# Tuning a nanobody against an EthD family reductase

The target is an EthD family reductase from an unclassified Desulfovibrio.

Target sequence: MALKVIISYDGTGKDRFDRGYYCKNHIPHVRRVWEPFGLLDIRPFFPGIEREAQGTICISQCVFKDKAAMEAAFAAPGTQELMDDIPNFTDLPMQAGILSAMES

Starting nanobody, numbered sequentially along the chain: EVQLVESGGGLVQPGGSLRLSCAASGFHFSHYYMSWVRQAPGKGLEWVSYIGLVPEITNYADSVKGRFTISRDNSKNTLYLQMNSLRAEDTASYYCARQRGGSLEFDVWGQGTLVTVSS

Predicted structure:
Amino acid sequence: MALKVIISYDGTGKDRFDRGYYCKNHIPHVRRVWEPFGLLDIRPFFPGIEREAQGTICISQCVFKDKAAMEAAFAAPGTQELMDDIPNFTDLPMQAGILSAMES
Amino acid sequence: EVQLVESGGGLVQPGGSLRLSCAASGFHFSHYYMSWVRQAPGKGLEWVSYIGLVPEITNYADSVKGRFTISRDNSKNTLYLQMNSLRAEDTASYYCARQRGGSLEFDVWGQGTLVTVSS
Repeated sequence: MALKVIISYDGTGKDRFDRGYYCKNHIPHVRRVWEPFGLLDIRPFFPGIEREAQGTICISQCVFKDKAAMEAAFAAPGTQELMDDIPNFTDLPMQAGILSAMES
Repeated sequence: EVQLVESGGGLVQPGGSLRLSCAASGFHFSHYYMSWVRQAPGKGLEWVSYIGLVPEITNYADSVKGRFTISRDNSKNTLYLQMNSLRAEDTASYYCARQRGGSLEFDVWGQGTLVTVSS
């Protein structure tokens, strides 16, 4: 079963987050490293927050083939290169979590 | 400078609980797997647990499964180890270690915090 992982960064509209670099450089780099391990899709979202408000300023939804694929991808040697690239677009801490849907 | 500083150790009776903390500074904490490693007096290092970039991804040595819980708070740059049902054989210095990827290779170590389990 496909597994969704949410990568997010929390801050304000004043915190540095280079959207251009993220979409043009970082995301393609993520695909190169993780697609061989079963990444099926990655989509960035930039929630609209007021400039002074604290909130989530970037979300990336990653879809993996299954949990084992996700674990292998995150453990791969190339993943440290992805982590080392983060300062090129933000100083905010990365948050990551497995997405679970609540059924109503 | 890159630092890991453990705290929360002490003297505790068998069956007791302790919570260890590890404060990270000088590096991007959320970018690394983190481990707890322990050393009993006169013995070698024993890996205890790690936590991944996705905090739900954890692993434990068989000797501590079901008793210890690793966690992290990336917003506070802090790694935790909740230790329950402590036994005399858990007596050791506990080290926080920065891990390179999913392999058990550690490049930054804390100074350790001593846990003594004594009846």

Every structure and change in binding here is computed, not measured.

## 1. I57→K

The binder's I57, in CDR2, rests against the target's helical M70 and E71. Does I57→K affect binding? It seems to: predicted binding weakens sharply, and no reliable pose emerges. Lysine might pair with E71, but losing a branched hydrophobic group beside M70 probably matters more.

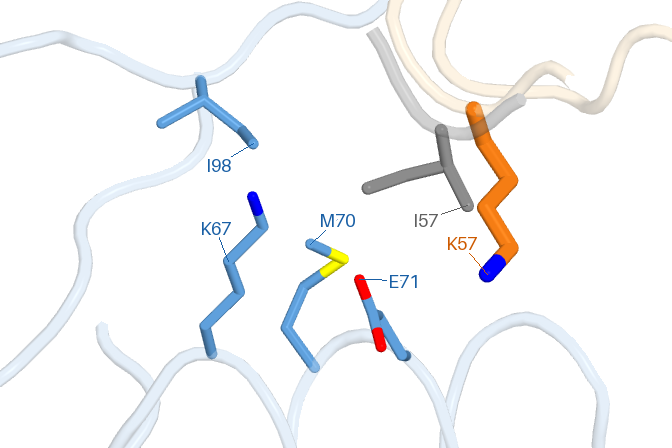
I57→K near the target's M70 and E71, with the old side chain gray, the new one orange and target residues blue. The close-ups each come from a single predicted structure, whose polar contacts are dashed; only those that persist from model to model count as bonds in the text.

## 2. G102→Y

The binder's G102, in CDR3, grazes the target's A75. Does G102→Y improve binding, or is it a liability? Neither; the prediction is neutral. Tyrosine settles against A75, but the binder's Y32 and I57 lose the target's Q80 and E71, respectively. Gain and losses may cancel.

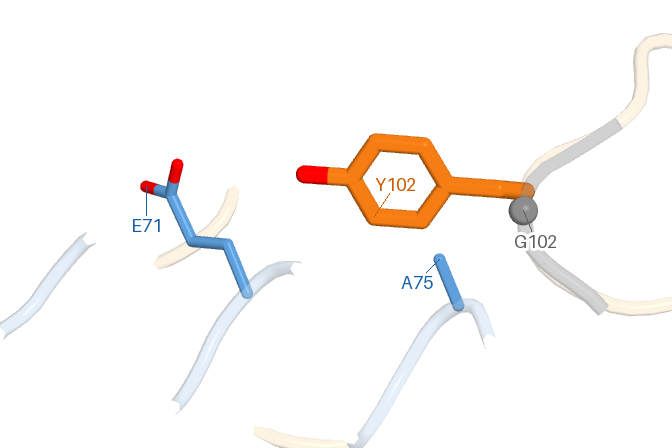
G102→Y with the target's E71 and A75.

## 3. G101→E

The binder's neighboring G101 only brushes the target's Q80. Is the effect of G101→E on affinity positive, negative or null? Strongly negative, as modelled, with the docking left uncertain. The loop may need glycine's flexibility, or lack room for a charged side chain.

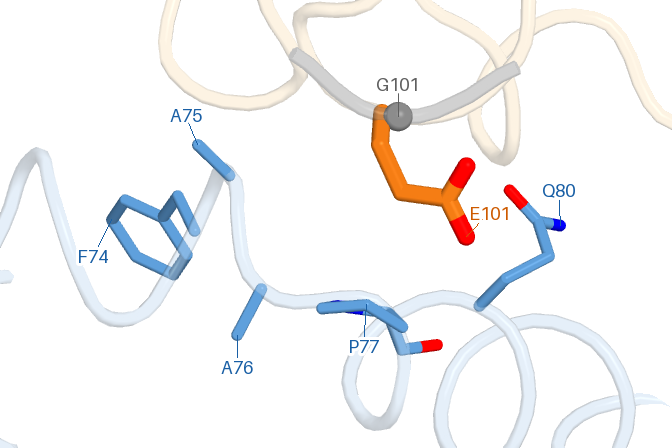
G101→E with the target's A75, P77 and Q80.

## 4. S30→T

In CDR1, the binder's S30 lies against the target's M94 and hydrogen-bonds to its backbone. Might S30→T be expected to bind more poorly? No; binding should be similar.

Threonine keeps the hydrogen bond, presumably through its hydroxyl, though not the packing. The binder's N74 loses its own bond to M94, while its G102 gains a backbone-to-backbone bond with the target's A75. The incumbent, the best design so far, remains the starting sequence.

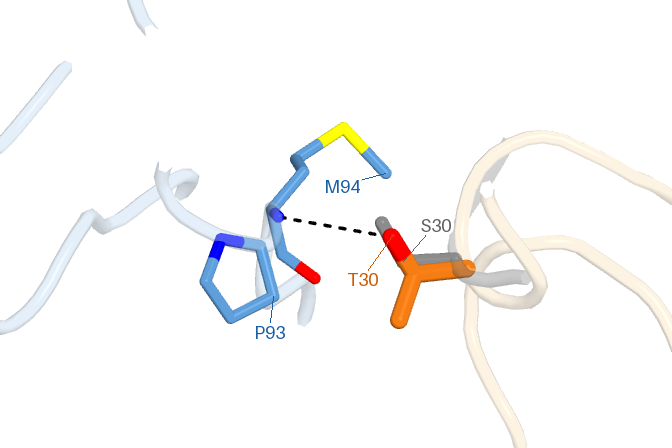
S30→T with the target's P93 and M94.

## 5. V54→Y

The binder's V54, in CDR2, nestles between the target's helical F74 and strand residues A96, G97 and I98. How does V54→Y affect the thermodynamic favorability of binding? It goes down in the prediction, and the binder cannot be placed with confidence. The ring is probably too large for this hydrophobic niche.

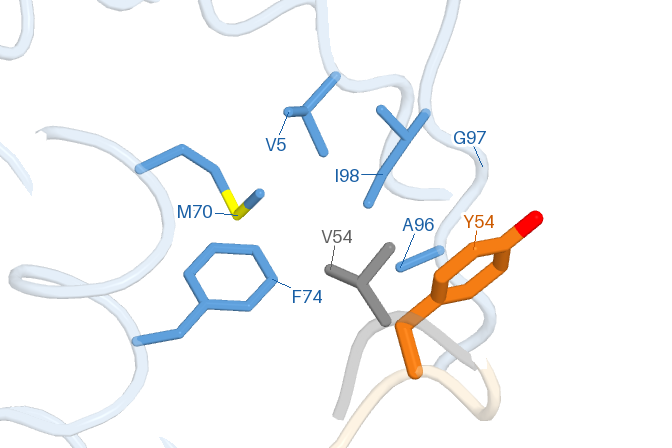
V54→Y with the target's F74, A96, G97 and I98.

## 6. S30→Y

The binder's S30 still packs against the target's M94 and bonds to its backbone. What is the predicted effect of S30→Y? Negative. No trustworthy pose results. Unlike serine or threonine, tyrosine holds its hydroxyl far from the main chain, probably too far to make that bond.

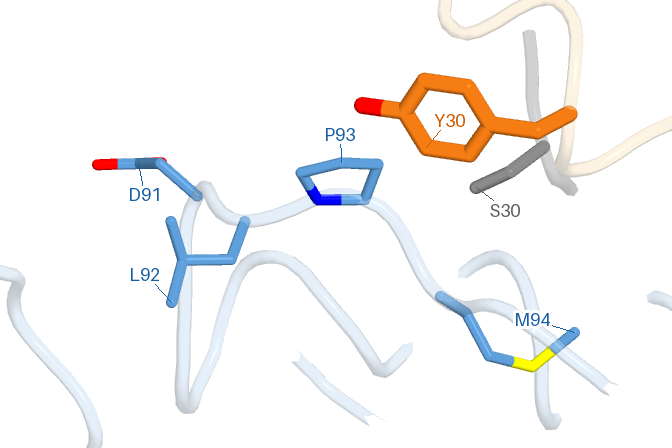
S30→Y with the target's loop from D91 to M94.

## 7. H31→L

The binder's H31, in CDR1, sits against the target's M83, I86 and P87 and hydrogen-bonds to the M83 backbone. Does H31→L change binding? Apparently so: modelled binding is far weaker, and the pose becomes doubtful. Leucine could suit these nonpolar neighbors, but it offers neither a flat ring nor a side-chain hydrogen bond, and either may be needed.

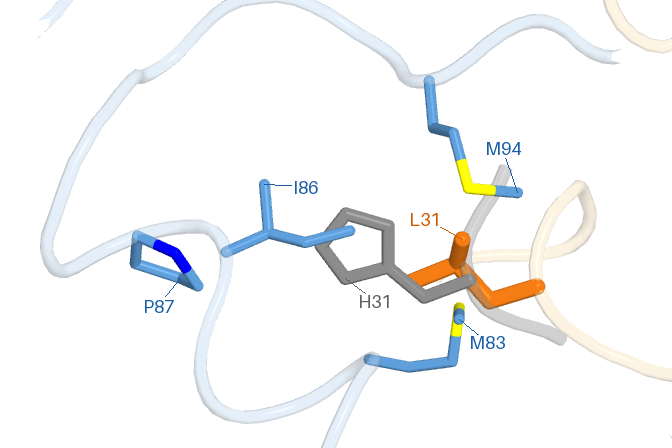
H31→L with the target's M83, I86 and P87.

## 8. V54→S

The binder's V54 touches the target's F74 and its A96 to I98 strand. Is V54→S a help or a liability? It is predicted to be a severe liability, leaving no convincing arrangement of the complex. Small, polar serine likely leaves the hydrophobic niche underfilled.

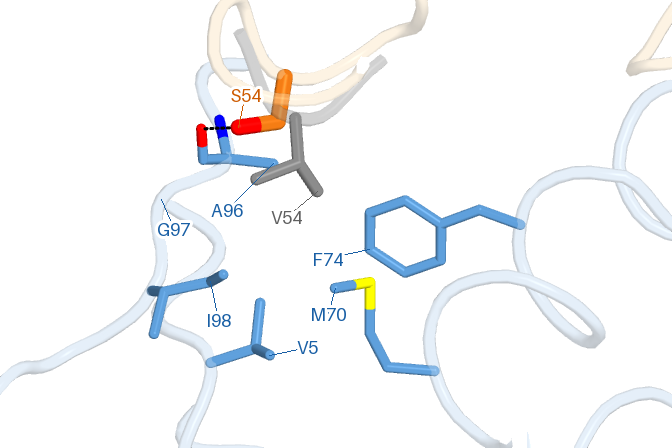
V54→S with the target's F74, A96, G97 and I98.

## 9. G102→P

The binder's G102 has only marginal contact with the target's A75. Is the effect of G102→P positive, negative or null? Positive, by the computation, and this variant becomes the incumbent.

Proline packs against A75, while the binder's Y32 loosens from the target's Q80. Tyrosine also reached A75, with no net benefit, so the advantage may lie in proline's compact ring stiffening CDR3.

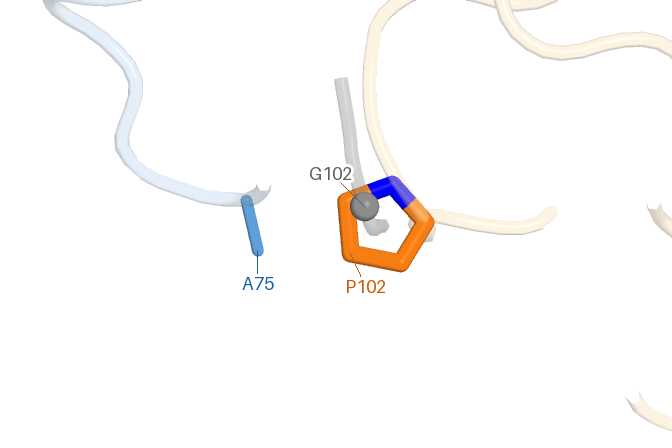
G102→P with the target's A75.

## 10. L104→F

The binder's L104, in CDR3, makes no lasting contact with the target. Might L104→F, added to the new incumbent, bind more poorly? No; similar binding is expected. Phenylalanine also stays clear of the target, which probably explains the indifference. The mutation is not kept.

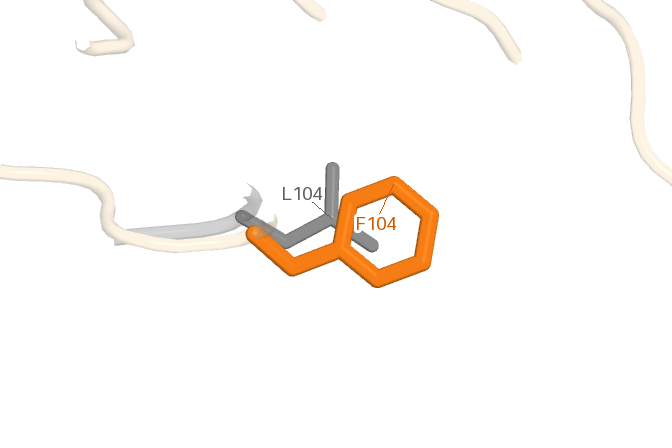
L104→F, with no target residue close enough to draw.

## 11. V54→I

The binder's V54 occupies its niche beside the target's F74, A96, G97 and I98. What does V54→I do to the favorability of binding? The prediction is essentially unchanged, so valine stays.

Isoleucine keeps F74 and I98 and trades A96 and G97 for the target's V5 and M70. The binder's I57 loses the target's E71. A modest, branched hydrophobe seems to fit either way.

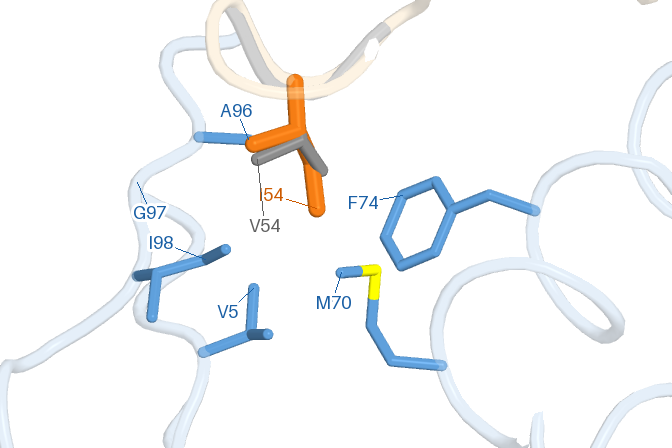
V54→I with the target's V5, M70, F74 and I98.

## 12. Y32→L

In the incumbent, the binder's Y32, in CDR1, just skims the target's Q80. How does Y32→L affect predicted binding? Negatively. The drop is large, and no dependable pose is found. So faint a contact does not explain this; the ring may support the binder's own loops.

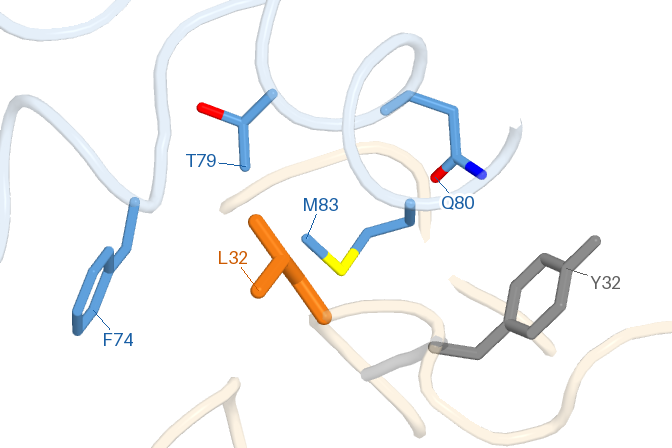
Y32→L with the target's T79, Q80 and M83.

## 13. Y33→L

The binder's Y33, next along CDR1, now lightly touches the target's F74 and A75. Does Y33→L affect binding? It doesn't appear to in the prediction. Leucine makes no persistent target contact, suggesting that tyrosine contributes little here. The incumbent keeps Y33.

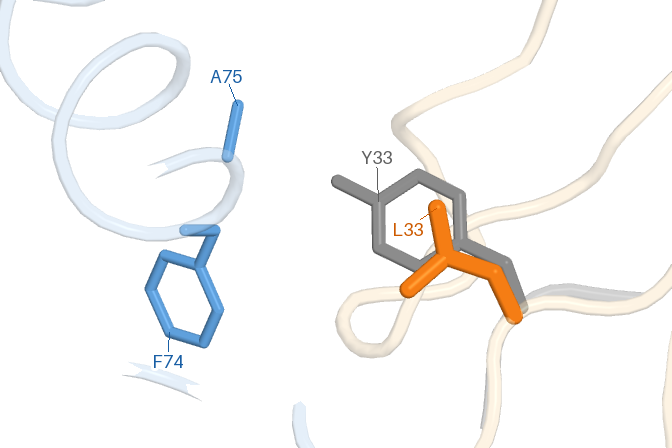
Y33→L with the target's F74 and A75.

## 14. H28→M

The binder's H28, in CDR1, leans on the target's P87. Does H28→M improve binding or harm it? The computed harm is large, and the binder's placement becomes unreliable. A flat ring can stack against proline, an arrangement that flexible methionine probably cannot reproduce.

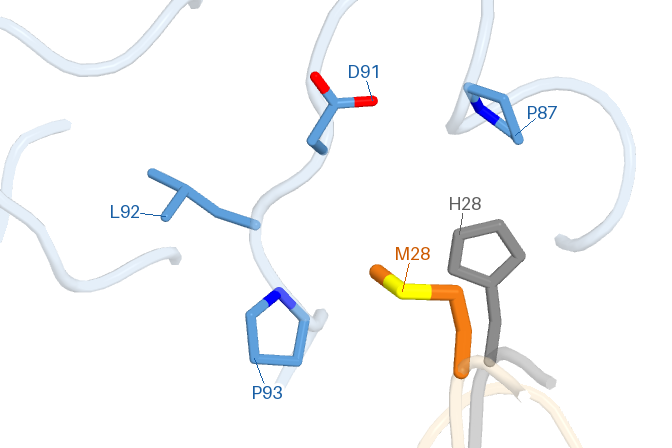
H28→M with the target's P87 and P93.

## 15. Y33→W

The binder's Y33 remains at the fringe of the target's F74 and A75. Is the effect of Y33→W on affinity positive, negative or null? Strongly positive, as predicted, and it joins P102 in the incumbent.

Tryptophan packs against A75. Its larger ring system plausibly spans a gap that tyrosine hardly bridges and leucine leaves open.

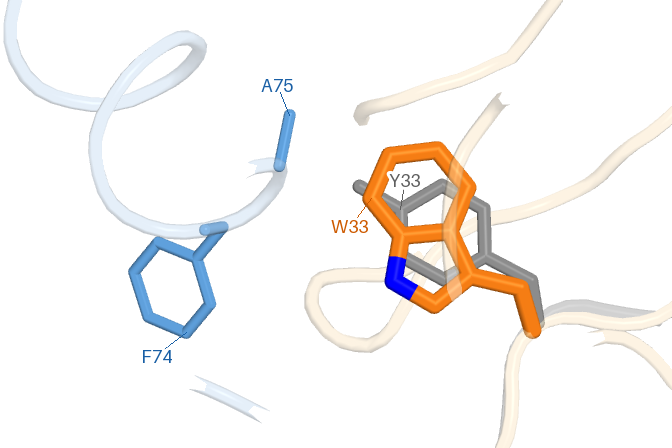
Y33→W with the target's F74 and A75.

## 16. L53→Y

The binder's L53, in CDR2, packs against the target's F74 and M83. Might L53→Y be expected to bind more poorly? Yes, much poorer binding is expected.

Tyrosine keeps both contacts, adds the target's T79 and M94, and hydrogen-bonds to its Q80. The binder's V54 also gains the target's I98. However, the binder's W33 and I57 lose the target's A75 and E71, respectively. The bulky ring may shift the binder at a cost its new contacts cannot repay.

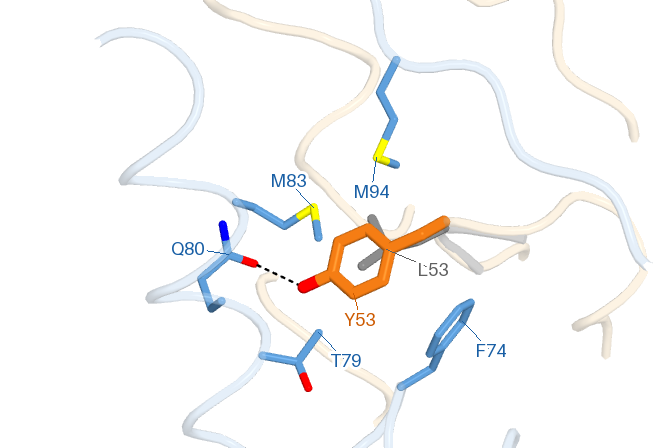
L53→Y with the target's F74, T79, Q80, M83 and M94.

## 17. V54→N

In the incumbent, the binder's V54 touches the target's F74 and G97. How does V54→N affect the favorability of binding? It falls steeply in the prediction, with no credible pose. Asparagine is close to valine in size, so polarity is the likely problem, as with serine.

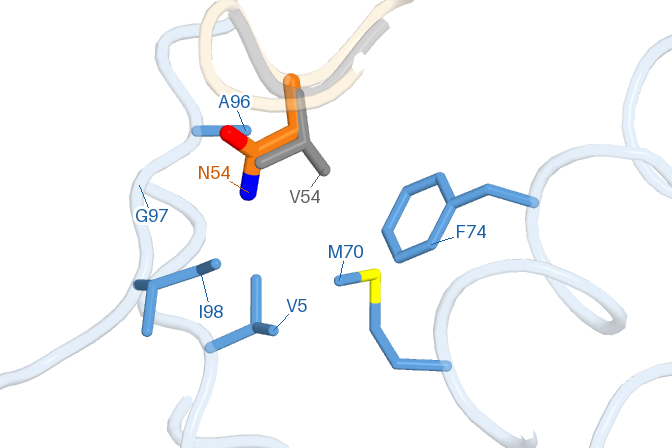
V54→N laid onto the incumbent's pose, with the target's F74, G97 and I98.

## What this target wants

The best design carries G102→P and Y33→W. It is predicted to bind far better than the starting nanobody, with a confidently modelled interface.

Final sequence: EVQLVESGGGLVQPGGSLRLSCAASGFHFSHYWMSWVRQAPGKGLEWVSYIGLVPEITNYADSVKGRFTISRDNSKNTLYLQMNSLRAEDTASYYCARQRGPSLEFDVWGQGTLVTVSS

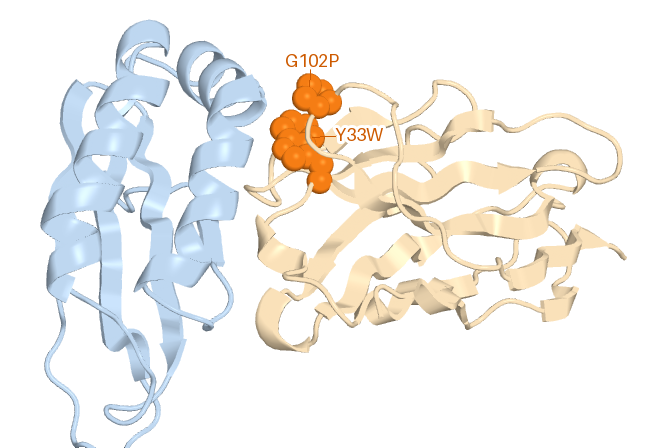
The final complex, with the target pale blue, the binder pale orange and the changed side chains as orange spheres.

Against the target's A75, the predictions favor a large aromatic at binder position 33 and proline at 102. Around the target's M70, F74 and M83, they favor aliphatic binder residues: leucine at 53, valine or isoleucine at 54, and isoleucine at 57.

They also favor keeping the binder's H28 and H31 against the target's P87, with H31 bonded to the M83 backbone. Binder position 30 suits a small hydroxyl side chain that can bond to the backbone of the target's M94. The binder's Y32 and G101 are best retained despite their faint contacts.

The changes to avoid in the binder, by these predictions, are tyrosine at 30, 53 or 54, small polar residues at 54, lysine at 57, glutamate at 101, and flexible nonpolar chains replacing the rings at 28, 31 or 32. Extra contacts can be a poor bargain when they disturb those already in place.